The target is the AsnC/Lrp ligand binding domain-containing transcription regulator from candidate division MSBL1.

Target sequence: MSTETSVRVDKDTYREVGLKEIFEKVAGMEEVKNLATVTGPYDIIAWLEADDIEEITGPLVDKIRAFKGVRQTLTNVVVRSRNYRIS

Starting minibinder sequence: SIFAAPVPLKDGVISITLRKEQDSDGDWNVTVIVALSPGVPVSDAERVFDALVEVLDPEIEEHPEEWAGKTSAEMQAAVEDLADLAREVLN

Predicted structure:
């Protein structure tokens, strides 16, 4: 099952290097299958896949929260998606 | 590029995401994604998703060049409009 984890960088410690460093650390995780910087209320969205949802909502999210500069995470479970290819 | 809008609820959050990317053939792909936090009924997220695709299916089918050409600001406005629809569906 795929999850969506949104990472908010603490603006008191935010630097151009800090956000890039967090992005690269998250991108280095094997379970992270897609990663983007975003507009809106968060700085980074990561899509994680694992065999067990408890692994995602526990140890993997805890690993992300432990990265320096990560102030807040929100983990959502993807329920449905639809793709529109424009050719 | 990814554009997201949360829908705060009493017992959690429904997150609506639009992802817009070019594939290897150069074609734009727009993906709508509905996610929920623990505690939100799956049926609420499914009702939201059904309402979103009811709007998006004809809009993208009838206006593909407009969707391919949307700027980042226009995409963020679009996802916020979808979040407004989700709030209406759940109220």

All structures and effects described here were computed, and none was measured by experiment.

In the first trial, the binder mutation Ala4→Val left predicted binding unchanged. Alanine, in the first strand, had only grazed target Ile45, whereas valine rested against both Ile45 and Trp47. Binder Ile33 meanwhile lost its contact with Trp47, possibly offsetting the gain. The starting design remained the parent, the best design so far and the basis of the next trial.

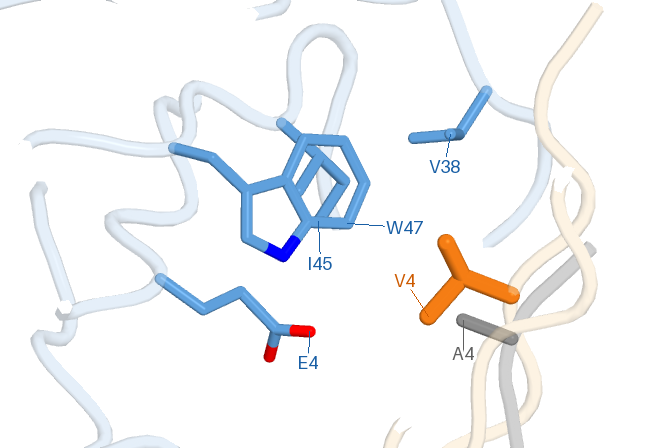
Ala4→Val near target Val38, Ile45 and Trp47, with the old side chain gray, the new one orange and target residues blue. Throughout, dashed lines are the polar contacts of just the one model drawn; the description keeps to bonds found in a majority of the models.

Asp25→Glu made no appreciable difference to the score and was not kept. The longer side chain gave up this binder loop's salt bridge with target Arg85, suggesting that the pairing contributed little.

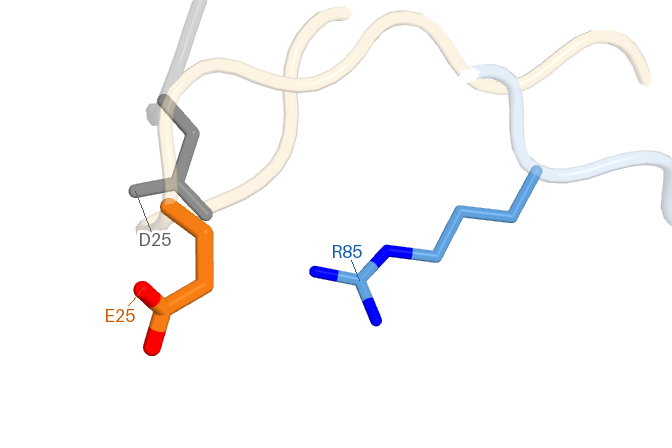
Asp25→Glu beside target Arg85.

With Asp27→Glu, predicted affinity was again unchanged, and the parent stood. Glutamate, in the third strand, still lay against target Arg85 and Ser87 but lost the salt bridge to Arg85 and the contact with Ile86. This charge pair also appeared dispensable.

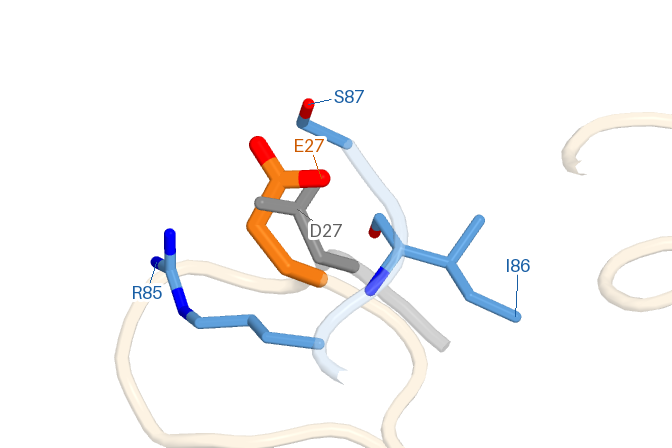
Asp27→Glu with target Arg85, Ile86 and Ser87.

Ile2→Asn was level with the parent by the score and was set aside. Isoleucine had covered a hydrophobic patch formed by target Ala36, Val38 and Trp47. Asparagine retained only Trp47 but hydrogen-bonded to target Asn34, which may have compensated.

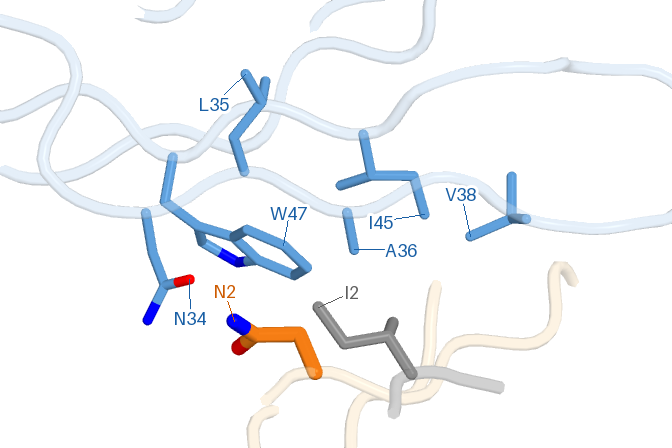
Ile2→Asn among target Asn34, Ala36, Val38 and Trp47.

The double mutation Thr17→Val/Phe49→Tyr did not alter predicted binding, and neither change was retained. Lacking a hydroxyl, binder Val17 lost the hydrogen bond to target Glu4 but stayed against Trp47. Tyrosine, in the first helix, covered target Arg80, Ser81 and Arg82 as phenylalanine had.

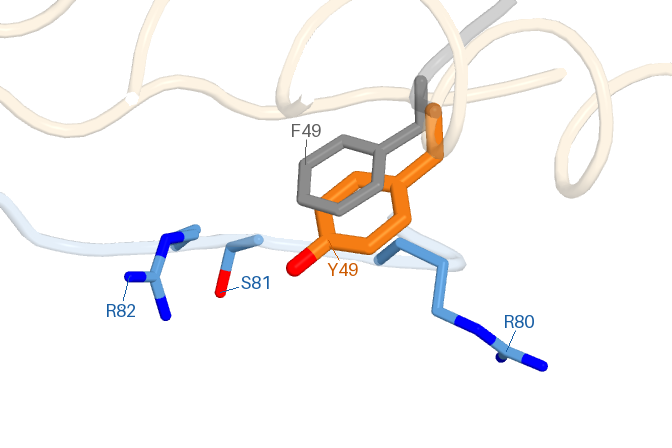
Phe49→Tyr alongside target Arg80, Ser81 and Arg82.

Ser72→Ala was neutral by the score and was not adopted. Neither residue at this third-helix position made steady contact with the target. A salt bridge appeared between binder Glu46 and target Arg80, as in some earlier trials, without evident benefit.

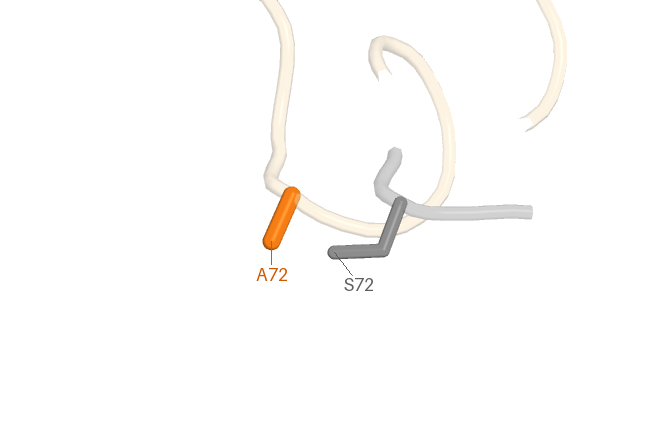
Ser72→Ala, with no target residue close enough to be drawn.

Predicted affinity also held steady with Ile2→Leu/Asp57→Asn, leaving the parent in place. Leucine kept target Ala36 and exchanged Val38 and Trp47 for Ile45. Binder Asn57 replaced the salt bridge to target Arg82 with a hydrogen bond and preserved the one to Tyr84, so a neutral polar group seemed adequate there.

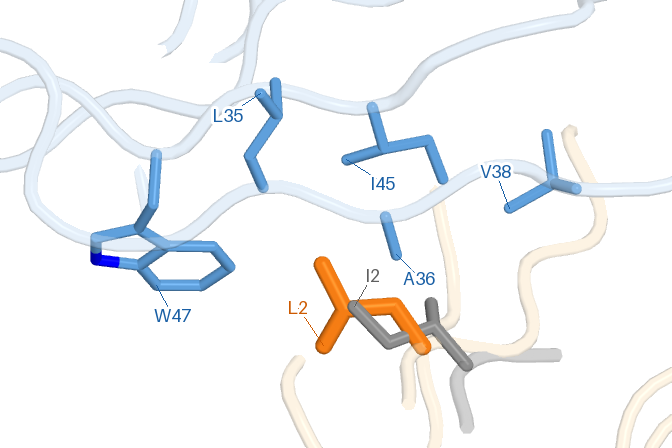
Ile2→Leu near target Ala36, Val38, Ile45 and Trp47.

Pro6→Tyr improved predicted binding and gave a new parent. Proline, in the first strand, had made no lasting target contact. The tyrosine ring reached target Ser6, Pro41 and Tyr42, and the residue hydrogen-bonded to Ser6. Nearby, binder Val13 met target Leu74, and binder Ser15 bonded to target Asn76. The gain probably came from filling an unused site with a side chain capable of both packing and hydrogen bonding.

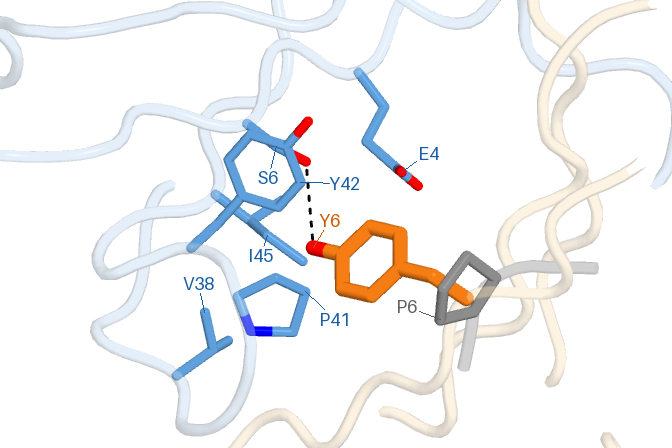
Pro6→Tyr with target Ser6, Pro41 and Tyr42.

Ile60→Tyr scored about the same as this parent and was not carried forward. Tyrosine preserved the first helix's contacts with target Tyr84 and Ile86, and added both packing and a hydrogen bond to the backbone of Arg85. The contacts did not explain why these additions brought no gain.

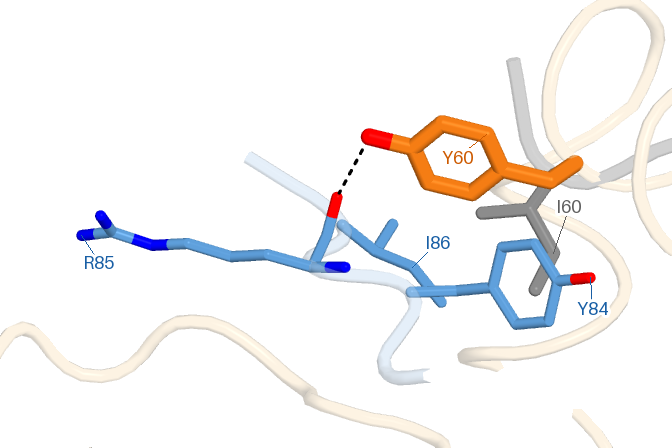
Ile60→Tyr beside target Tyr84, Arg85 and Ile86.

Ala35→Arg reduced predicted binding and was discarded. Alanine, in the third strand, had sat against target Glu4, Asn76 and Val78. Arginine added a contact with Val77 and a salt bridge to Glu4, but binder Tyr6 lost target Pro41 and Tyr42, and binder Ile2 lost Ala36. The long side chain probably crowded the interface and displaced the first strand.

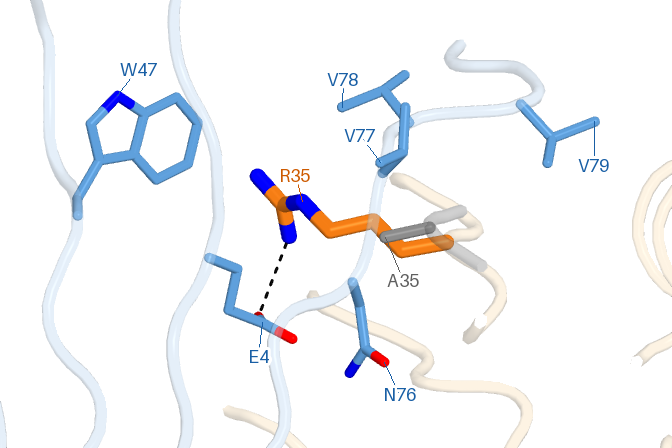
Ala35→Arg among target Glu4, Asn76, Val77 and Val78.

Ile2→Val was superior by the score and became the parent. In the Tyr6 background, isoleucine had touched target Ala36 and Trp47, while valine reached Val38 as well. The shorter branched side chain may have seated more evenly on this hydrophobic patch.

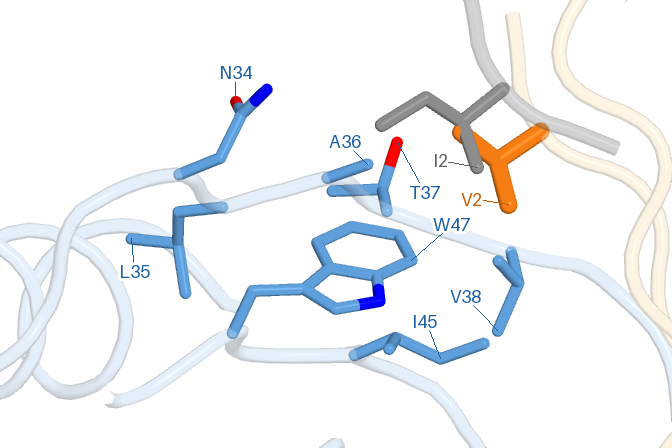
Ile2→Val near target Ala36, Val38 and Trp47.

For Val2→Phe/Phe49→Thr, predicted affinity was lower, and the pair was dropped. Phenylalanine at binder position 2 touched the same residues as valine. Threonine kept target Arg80 but not Ser81 or Arg82, and binder Ala45 lost target Val79. Removing the ring at position 49 may have loosened the helix's packing, although the effects of the two mutations could not be separated.

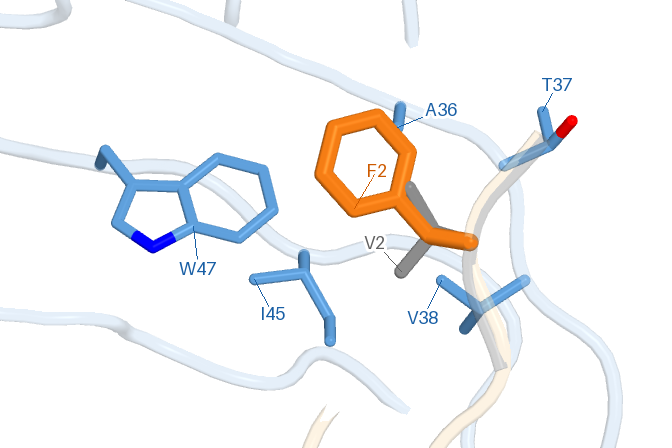
Val2→Phe with target Ala36, Val38 and Trp47.

Trp28→Ile left predicted binding unchanged and was not kept. Both residues paired with target Ile86 through backbone hydrogen bonding, which does not require an indole ring.

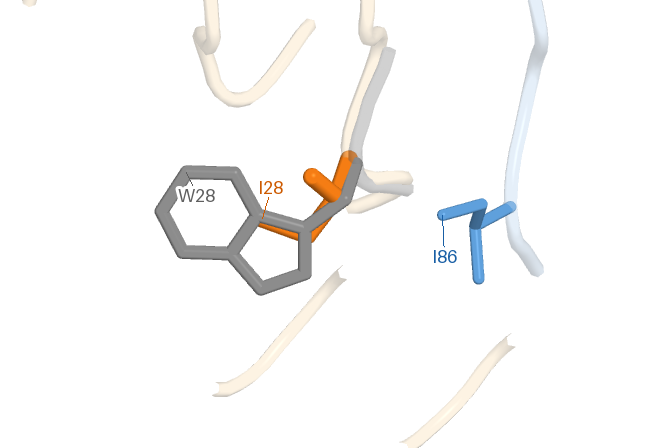
Trp28→Ile beside target Ile86.

Phe3→Ala gave stronger predicted binding and was adopted. Phenylalanine had no steady target contact, and alanine only brushed target Val38 and Thr39. However, the flanking binder residues, Val2 and Ala4, now formed backbone hydrogen bonds with Thr39. Removing the ring apparently let the first strand approach the target loop, outweighing the loss of contacts between binder Val2 and target Trp47 and between binder Val13 and target Leu74.

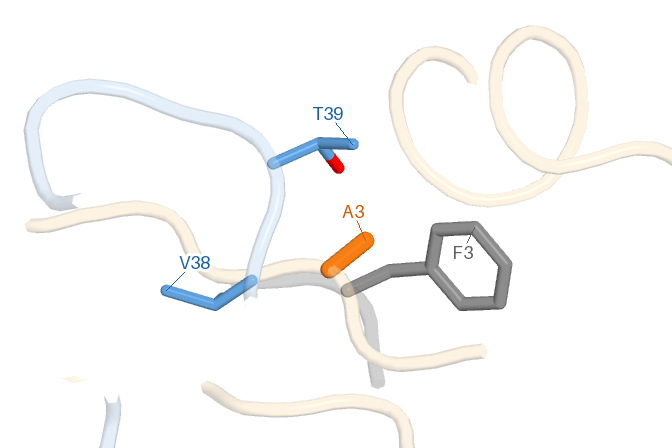
Phe3→Ala near target Val38 and Thr39.

By the model, Leu36→Lys was neither more nor less likely to bind, so leucine stayed. Lysine preserved the backbone pairing with target Val77 and the contact with Val79, presumably using the hydrocarbon portion of its side chain in place of leucine's.

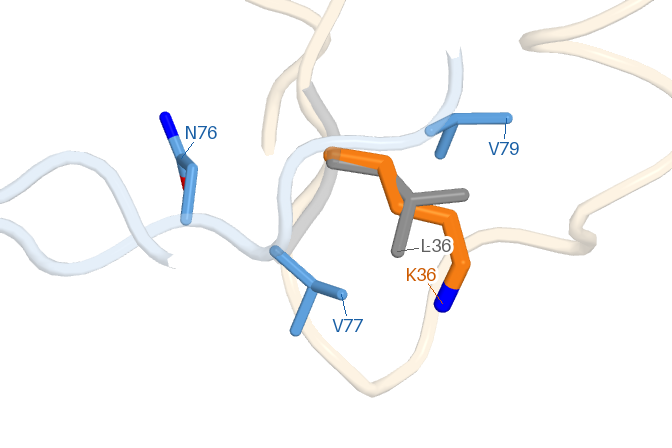
Leu36→Lys alongside target Val77 and Val79.

Val30→Leu/Val34→Tyr raised predicted affinity, and both mutations passed into the next parent. Each third-strand position kept its backbone pairing, Leu30 with target Tyr84 and Tyr34 with target Val79 and Arg80. Leucine additionally reached target Ile86, and tyrosine lay against Arg80, a suitable partner for an aromatic ring. Binder Lys20 and Trp28 also closed around Ile86, while binder Asp25 and Asn29 lost their contacts with target Arg85, and Asn29 its bond to Asn83. Added packing plausibly outweighed these losses, but neither mutation could be credited alone.

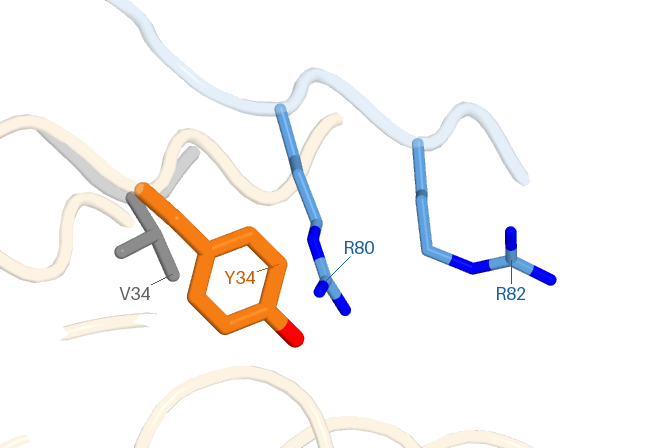
Val34→Tyr with target Arg80 and Arg82.

Asp27→Gly produced no clear change in predicted binding and was not retained. Glycine gave up the salt bridge to target Arg85, and binder Trp28 lost its packing against target Ser87. As with glutamate at this position, the salt bridge seemed to matter little.

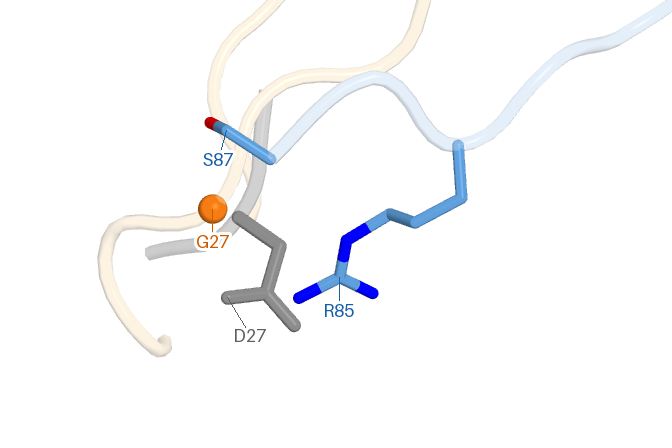
Asp27→Gly near target Arg85 and Ser87.

With Ala35→Tyr, predicted binding was much weaker, and alanine was kept. Tyrosine extended the contacts from target Glu4 and Asn76 to Val77 and Val78, and hydrogen-bonded to Trp47. Yet binder Tyr6, Ile33 and Pro38 lost their packing against target Ser6, Trp47 and Thr57, respectively. Like arginine, the ring was probably too large for this site and disturbed the surrounding interface.

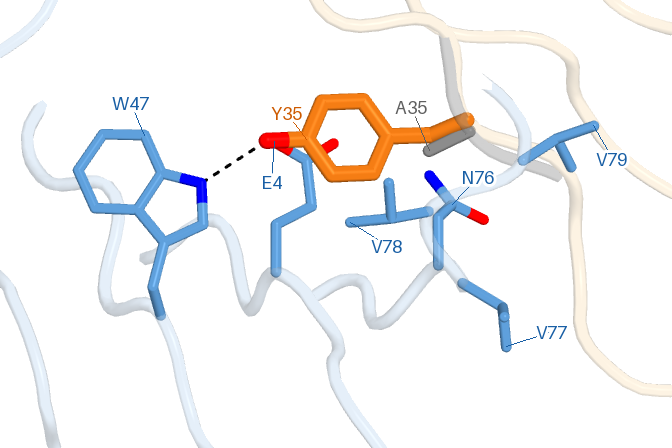
Ala35→Tyr among target Glu4, Trp47, Asn76, Val77 and Val78.

Ala4→Val, tested on the current parent, left predicted affinity unchanged and was not adopted. Alanine had lightly touched target Val38 through Pro41, as well as Ile45. Valine pressed against Ile45, and binder Val2 and Thr17 regained target Trp47, but binder Val2 and Gln76 lost their hydrogen bonds to target Thr39. The gains and losses apparently cancelled.

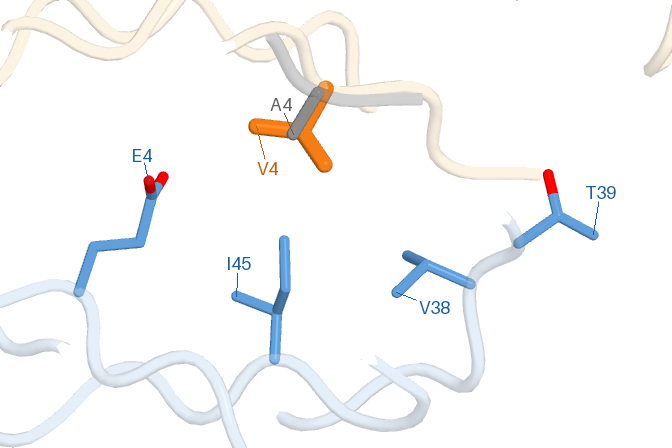
Ala4→Val with target Val38, Thr39 and Ile45.

The best design overall carried Ile2→Val/Phe3→Ala/Pro6→Tyr/Val30→Leu/Val34→Tyr. It was far superior to the starting design by the score, and its interface was predicted with confidence.

Final sequence: SVAAAYVPLKDGVISITLRKEQDSDGDWNLTVIYALSPGVPVSDAERVFDALVEVLDPEIEEHPEEWAGKTSAEMQAAVEDLADLAREVLN

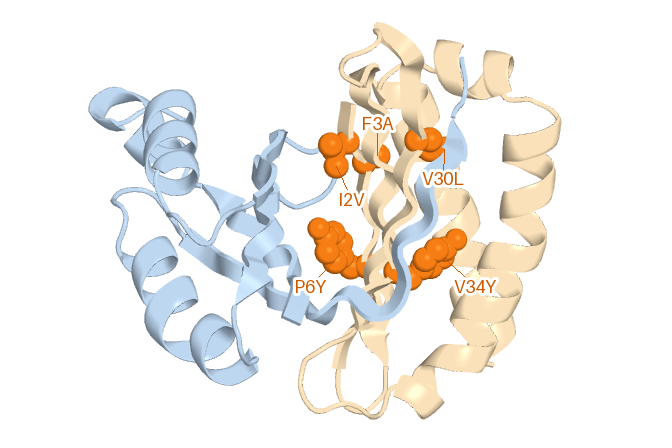
The final complex, with the target pale blue, the binder pale orange and the side chains that differ from the start shown as orange spheres.

For this target, the predictions favored a binder whose third strand, from residue 28 to 36, paired backbone to backbone with the target segment from Val77 to Ser87. Along that strand, they favored Leu30 and Tyr34 together, placing an aliphatic side chain against target Ile86 and an aromatic ring against Arg80. The first helix supported the pairing through an aromatic residue at position 49, near target Arg80, and a hydrogen-bonding residue at position 57, near Arg82 and Tyr84.

In the first strand, the predictions favored a compact hydrophobic valine at position 2 against target Ala36 and Val38, a small residue at position 3 that allowed backbone bonding to Thr39, and tyrosine at position 6 against target Ser6, Pro41 and Tyr42.

The clearest feature to avoid was bulk at binder position 35, where alanine outscored both larger residues despite their extra contacts. Combining a large ring at position 2 with a small residue at 49 was also disfavored. Salt bridges to target Arg85 could be given up with little predicted cost, and added contacts were of little value when they came at the expense of the neighboring interface.